Designing a minibinder against a Flavobacterium ATP-binding cassette protein

The target is an ATP-binding cassette domain-containing protein from Flavobacterium. Its sequence, which may represent a single domain, is: MLSDVYLSCNTGDIVGLFGRNGSGKSTFLKIVFGSLSVDNKHITIDKKKLDKPFSSKNAIGFLPQNQFIPNYLKVKTSVNLFIENHQKINLFIDDIVINKIRGKKINELSFGELRYLEIKILLYSENKFILPEEPFQGLSPIYVEKIKDLILDSKRDKGIIITDHNYSQVLEIVNKLYMIKEGTLFF

The starting binder has 64 residues: MPEEYKELLEELKKSGVKSSSKETDDGLRIRVYVPEEDQYVTFDLSGNFFFAELAIRRIIKRNQ

Predicted starting complex, target first:
Amino acid sequence: MLSDVYLSCNTGDIVGLFGRNGSGKSTFLKIVFGSLSVDNKHITIDKKKLDKPFSSKNAIGFLPQNQFIPNYLKVKTSVNLFIENHQKINLFIDDIVINKIRGKKINELSFGELRYLEIKILLYSENKFILPEEPFQGLSPIYVEKIKDLILDSKRDKGIIITDHNYSQVLEIVNKLYMIKEGTLFF
Amino acid sequence: MPEEYKELLEELKKSGVKSSSKETDDGLRIRVYVPEEDQYVTFDLSGNFFFAELAIRRIIKRNQ
């Protein structure tokens, strides 16, 4: 699928990964997470080569497109389960969107509220490198802007890889870009 | 079933936290009693093992 894979992501980077469905994007994710080999793979995280992300106990937090927080948890409980540091929790909840929903259960949230919460939890996790899959899909323009702001604010401490079909929104925040076409990675 | 799923399930069983599990076509679902919620919550390990593991280990730790 991919002949040569050269990708770097450092703290402070927001990397866009573009490609059509079925053109190798899912194959690239398998390579990043260590389930598929290629002829020549060179992927670095903070300038350290990353051969097998999952076998190295990894550094990469993957946010799937589908919901990952169980429906019956309260928002407050979810934050406490995923964010270990009390100082981080205080910063986390100092947020108009979070404050509005923190008394609710996950199944009471709108799609935009849920996606915002999940992305923020991922960005506040211990993982230094984050891959939110399709973070903008299905969201109103207001929530797209809020999530862009979250991502931009977090890059100080994180390296972020975004895969999203809303190319114009991704291009507004990235500082590196890779394209996948027919199993080939372009930068 | 992936070995890391088995390891997590064994740790959960040893912890004494009220729980049950069910293998699915896609992987494993674990029902865990969450004291803060006073109810069982289901985690689907096939969706995002890392975050499910984190949450379940925090529940185990807090029950100790």

The site on the target combines a loop stretch, including Pro64, Phe68, Pro70 and Leu73, with helical residues such as Thr77, Leu81, Phe82 and Leu122. The binder faces it with its third strand, its second helix and nearby loops. All structures and binding changes here are computed predictions, not measurements. Each mutant is made from the best binder so far, the working design, and compared with it. Only improvements are carried forward.

Upon F43V, the complex is predicted to form less readily. Phe43, on the binder's third strand, rests against target Pro70, and with valine the model finds no reliable placement for the binder. Aromatic rings stack well on proline, and valine may be too short to do the same job.

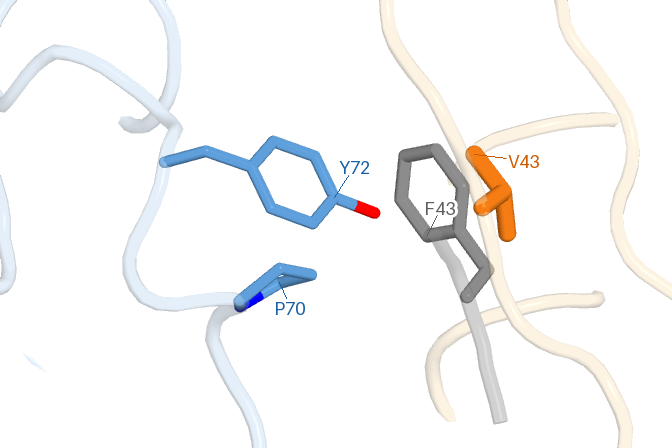
F43V beside target Pro70 and Tyr72, with the old side chain in gray, the new one in orange and target residues in blue. In every panel, a dashed line is a polar contact in that particular model; the text follows the consensus of the predictions, so the two can differ.

Q39Y with F51I yields a binder expected to grip the target less firmly. Binder Gln39, on the third strand, only grazes target Tyr72, whereas Phe51, on the second helix, sits against target Phe68, Phe82 and Leu122. The mutant's placement is uncertain. Isoleucine may fit that hydrophobic pocket poorly, but either substitution could be responsible.

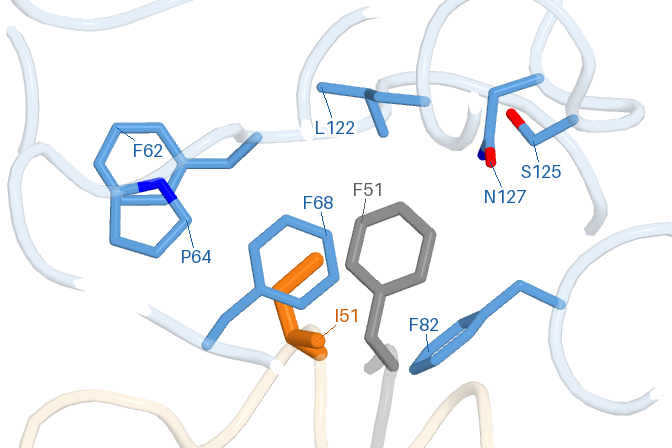
F51I among target Phe68, Phe82 and Leu122.

Provided V34L and F50W are present, the binder's predicted hold stays about the same. Binder position 34, on the second strand, skims target Thr77 either way. On the second helix, Phe50 touches target Asn127, while Trp50 hydrogen-bonds to it and also reaches target Gly61, Leu122 and Ser125. Binder Glu37 and Phe43 lose contacts, however, which may cancel the gain.

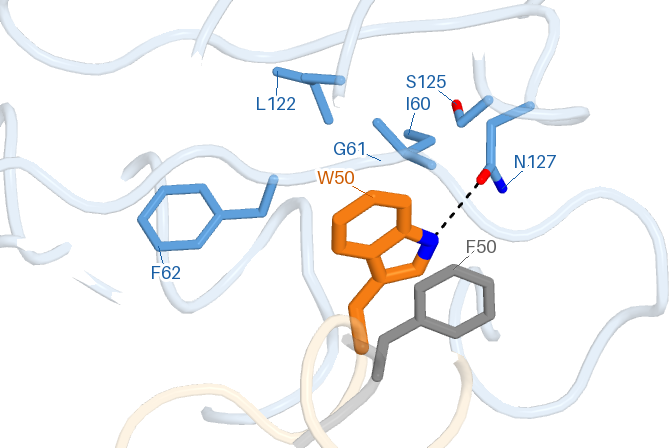
F50W near target Gly61, Leu122, Ser125 and Asn127.

Upon F43V with F51W, the modelled complex forms about as readily. Binder Val43 hardly reaches target Pro70. Trp51 keeps the partners of the phenylalanine, adds target Pro64 and Ile121, and hydrogen-bonds to the backbone of target Phe62. Since F43V alone is unfavorable, the tryptophan appears to make up the loss.

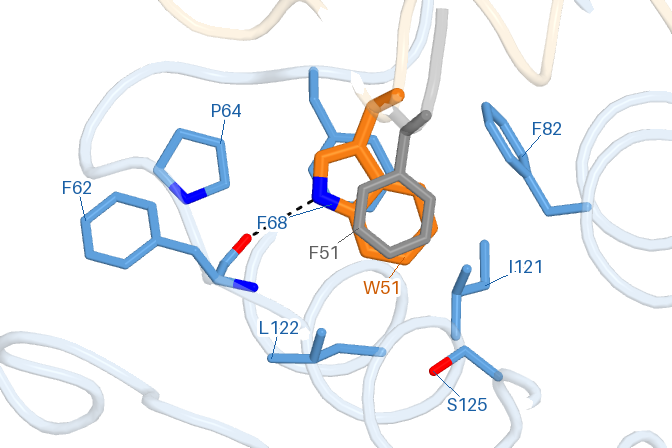
F51W among target Phe62, Pro64, Phe68, Phe82 and Ile121.

F51W with L54I yields a binder predicted to grip more firmly. Binder Trp51 again extends to target Pro64 and Ile121, and its ring NH offers the Phe62 backbone a hydrogen bond that phenylalanine cannot. One helical turn away, binder position 54 meets target Phe82 as either leucine or isoleucine. The preceding mutant points to tryptophan as the likelier cause, although L54I may contribute. Both substitutions enter the working design.

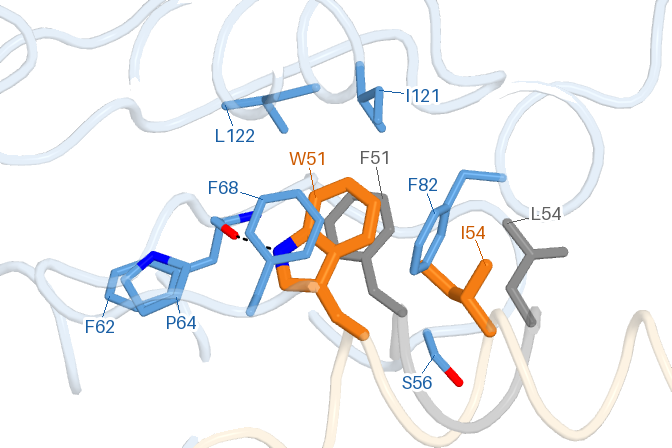
F51W and L54I with target Phe62, Pro64, Phe82 and Ile121.

With N48V present, the computed hold is essentially unchanged. Asn48, in a binder loop, touches target Phe68 and hydrogen-bonds to the backbone of target Gln67. Valine keeps the first contact and exchanges the bond for nonpolar contact with target Pro64, apparently an even trade.

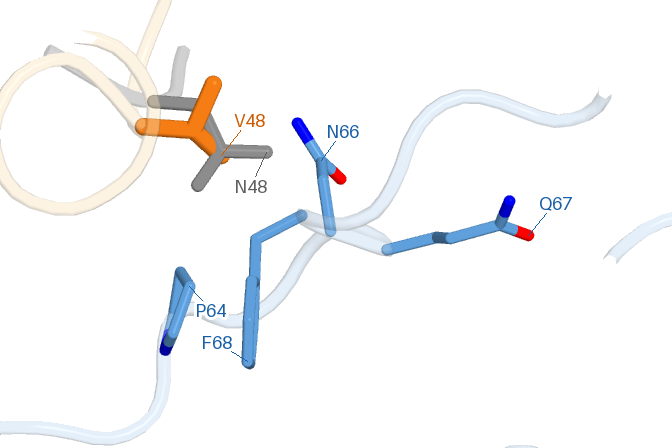
N48V beside target Pro64, Gln67 and Phe68.

Upon V41W with F50T, the complex is predicted to form far less readily. Binder Val41, on the third strand, nestles against target Pro70 and Leu73, and in the working design Phe50 lies against target Ser56 and Gly61. No dependable arrangement emerges for the mutant. Tryptophan may crowd the target loop, and threonine offers less surface and suits a helix poorly, but these effects cannot be separated.

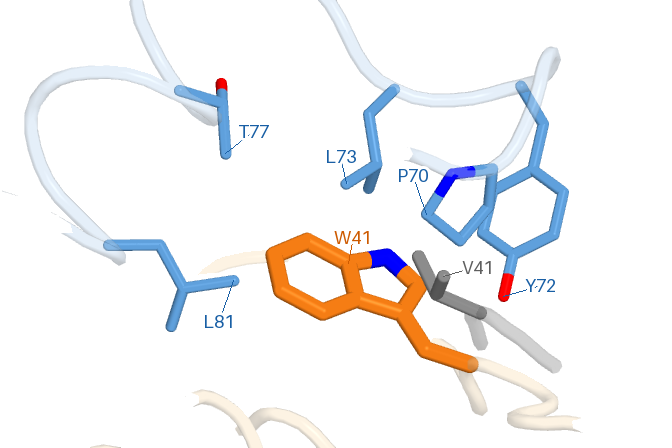
V41W near target Pro70, Tyr72 and Leu73.

E37L with R58A yields a binder expected to grip far less firmly. Glu37, in a binder loop, lies along target Leu73, Lys74 and Thr77, hydrogen-bonding to Thr77 and the Lys74 backbone. Binder Arg58, on the second helix, leans on target Leu81 and Glu84. The mutant cannot be placed with confidence, plausibly because leucine's side chain forms no hydrogen bonds and alanine lacks arginine's reach.

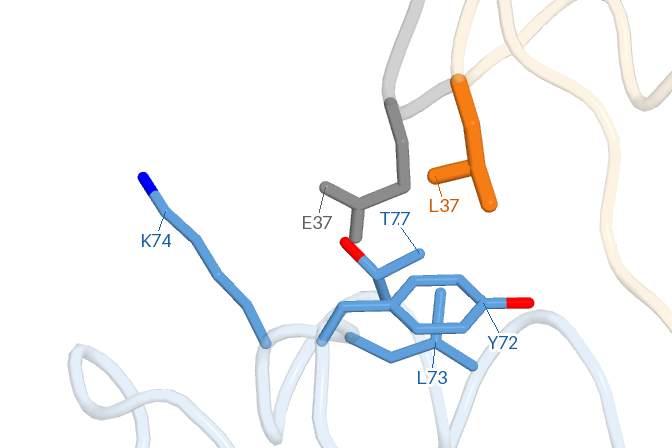
E37L beside target Leu73, Lys74 and Thr77.

Provided E53R is present, the binder's hold is predicted to tighten. Glu53, on the second helix, hydrogen-bonds to target Ser56, yet Arg53 has no lasting partner, so its own contacts do not explain the result. Elsewhere, binder Ile54 and Arg58 gain contacts with target Glu84, while binder Arg62 loses its bond to the backbone of target Asn80. Perhaps reversing the charge helps the helix settle near the acidic Glu84. E53R joins the working design.

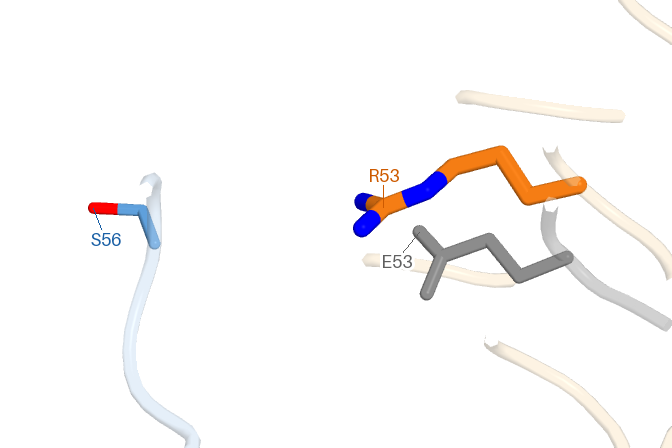
E53R with target Ser56.

Upon E37Y with I59L, the modelled complex forms much less readily. Binder Tyr37 touches target Thr77 and bonds to Asn80, but gives up the glutamate's hydrogen bonds to Thr77 and the Lys74 backbone. Binder Val41 and Phe43 also lose target Pro70. Since binder position 59, on the second helix, meets target Leu81 either way, the likelier explanation is that the bulky tyrosine displaces the neighboring strand.

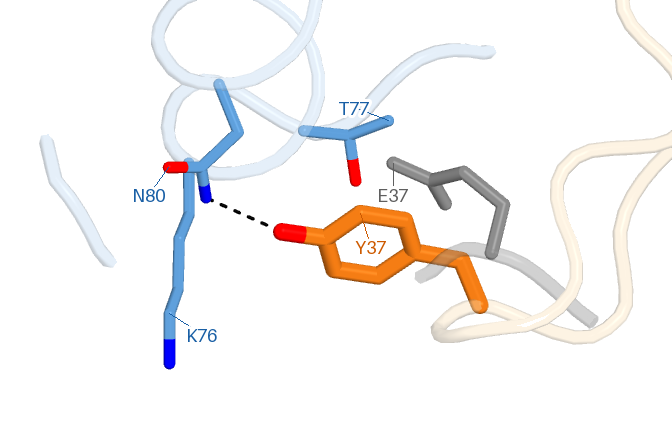
E37Y near target Lys76, Thr77 and Asn80, with the old binder superimposed on the new pose.

T42L with F43Y yields a binder predicted to grip far less firmly. Binder Thr42 only brushes target Pro70, against which Phe43 rests, and the mutant finds no convincing position. Tyrosine's hydroxyl may be unwelcome in these nonpolar surroundings, or leucine may support the strand less well than threonine.

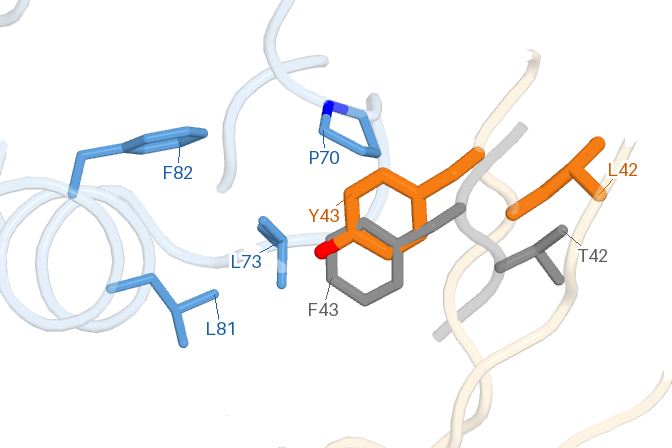
F43Y and T42L near target Pro70, Leu73, Leu81 and Phe82.

Provided E37D and N48H are present, the hold is expected to tighten. Binder Asp37 no longer reaches target Leu73, but its shorter side chain preserves the hydrogen bonds to Thr77 and the Lys74 backbone. Binder Asn48 by this stage only touches target Phe68, whereas His48 also meets Pro64 and bonds to the backbones of Asn66 and Gln67. Binder Val34 and Val41 pick up target Leu73 and Tyr72, respectively. Either substitution could account for the gain, and both pass into the working design.

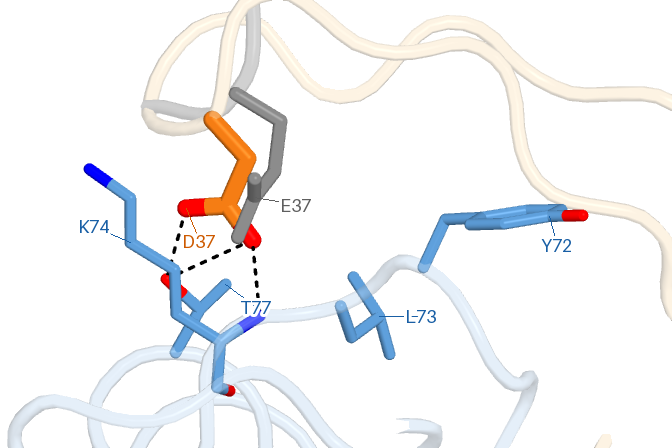
E37D beside target Leu73, Lys74 and Thr77.

Upon E36Y with R62N, the complex is predicted to form about as readily. In the binder loop, Tyr36 makes fuller contact with target Thr77 than glutamate does. Binder position 62, late in the second helix, swaps a glancing touch on target Asn80 for one on Leu81. Binder Arg58 loses bonds to the backbones of target Asn80 and Ile83, possibly offsetting any benefit.

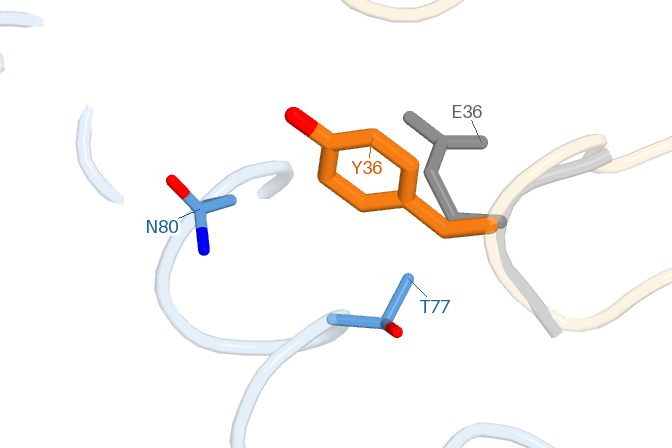
E36Y near target Thr77 and Asn80.

W51M yields a binder that, in the model, grips about as firmly. Binder Met51 retains target Phe68 and Phe82 but loses Pro64, Ile121, Leu122 and the bond to Phe62. The contacts alone would suggest a penalty. A flexible hydrophobic side chain may be enough here, at least now that other parts of the interface have changed. The working design keeps Trp51.

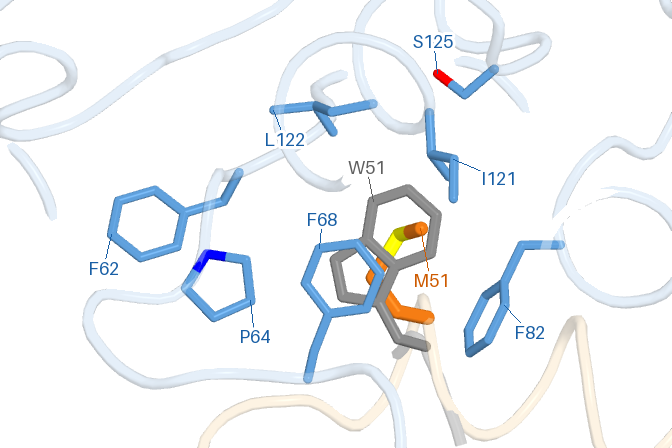
W51M among target Phe62, Phe68, Phe82 and Leu122.

With Q39P and W51P present, the predicted hold loosens greatly. Binder position 39 loses its faint contacts with target Tyr72 and Lys105, and binder Val34 and Val41 let go of target Leu73 and Tyr72. Binder Pro51 touches the same phenylalanines as the tolerated methionine, which suggests a backbone problem. Proline lacks an amide hydrogen and could distort the strand, the helix or both.

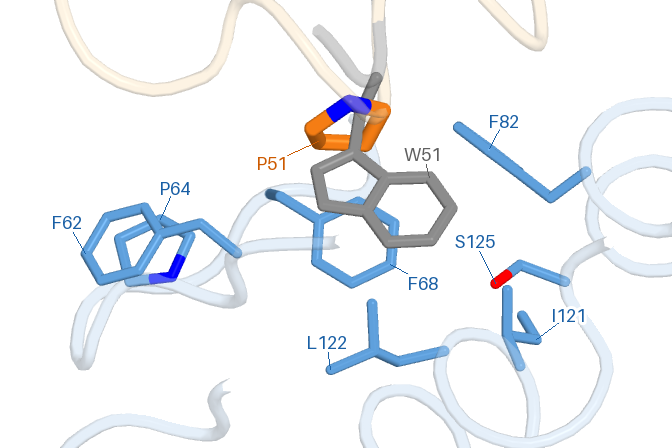
W51P among target Phe62, Phe68, Phe82 and Leu122.

Upon F43M with R58Y, the complex is expected to form far less readily. In the working design, Arg58 lies against target Leu81 and His86 and hydrogen-bonds to His86 and the backbones of Asn80, Ile83 and Glu84. The mutant has no trustworthy modelled arrangement. Tyrosine is unlikely to reproduce that network, and removing the binder's aromatic ring from target Pro70 may add to the cost.

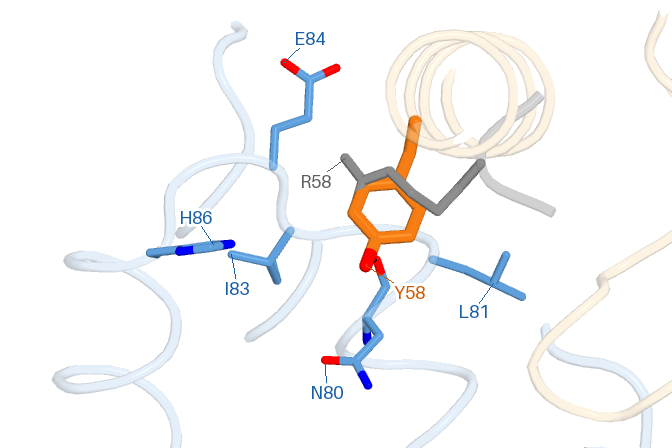
R58Y near target Asn80, Ile83, Glu84 and His86.

R58W yields a binder predicted to grip less firmly. Binder Trp58 still covers target Leu81 and His86 and bonds to the Ile83 backbone, but the hydrogen bonds to Asn80, Glu84 and His86 disappear. This single substitution suggests that bulk cannot replace arginine's spread of hydrogen-bond donors.

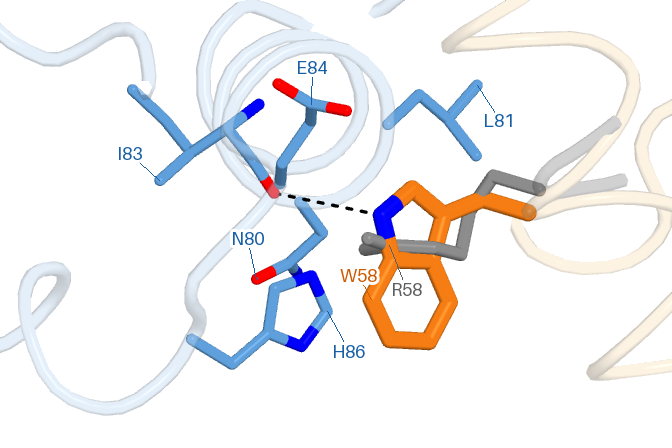
R58W near target Leu81, Ile83 and His86.

Provided Q39P and R58K are present, the computed hold loosens. Binder Lys58 keeps target Leu81 and the bonds to the Asn80 and Ile83 backbones, but loses Glu84 and His86. Binder Pro39 makes no persistent contact, and Val34 parts from target Leu73. Positive charge alone may be insufficient at position 58, although the proline could also explain the decline.

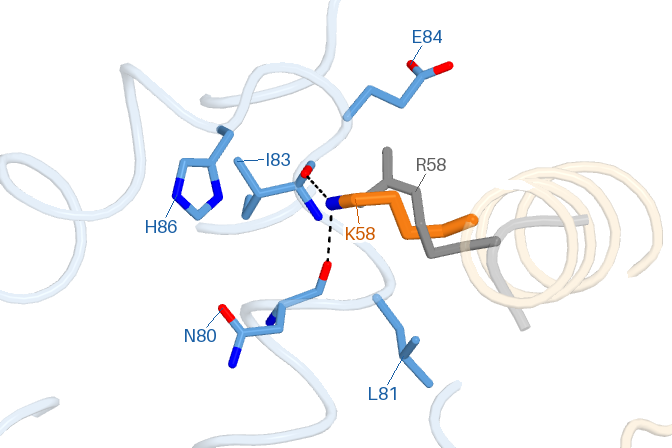
R58K near target Asn80, Ile83, Glu84 and His86.

The best design overall carries E37D, N48H, F51W, E53R and L54I. It is predicted to bind far better than the starting binder, and its interface is modelled with confidence.

Its sequence is: MPEEYKELLEELKKSGVKSSSKETDDGLRIRVYVPEDDQYVTFDLSGHFFWARIAIRRIIKRNQ

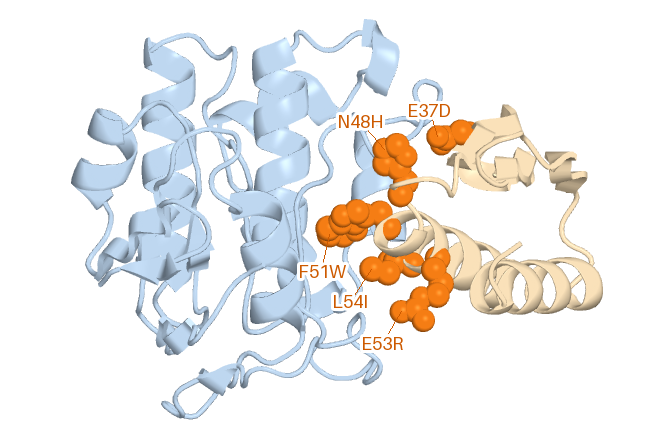
The whole final complex, with the target in pale blue, the binder in pale orange and the side chains that differ from the start as orange spheres.

For this target, the predictions favor a hydrophobic center flanked by hydrogen bonds, many of them to the target's backbone. Binder position 51 needs a sizeable nonpolar side chain against target Phe68 and Phe82. Tryptophan makes the fullest contact, though methionine does about as well in the improved design. Binder Ile54, Ala55 and Ile59 extend this surface over target Leu81 and Phe82, while a compact Val41 and an aromatic Phe43 cover target Pro70.

Around that center, the predictions favor a carboxylate at binder position 37, facing target Lys74 and Thr77, with Asp37 and His48 the best pairing tried. They favor arginine at binder position 58, where it bonds along the target from Asn80 to His86, and arginine over glutamate at 53, apparently for indirect reasons. They argue against valine at 43 and tryptophan at 58. With less certainty, because the evidence comes from paired substitutions, they also discourage leucine or tyrosine at 37, great bulk at 41, other replacements for Phe43 or Arg58, and proline within the binder's contacting strand or helix.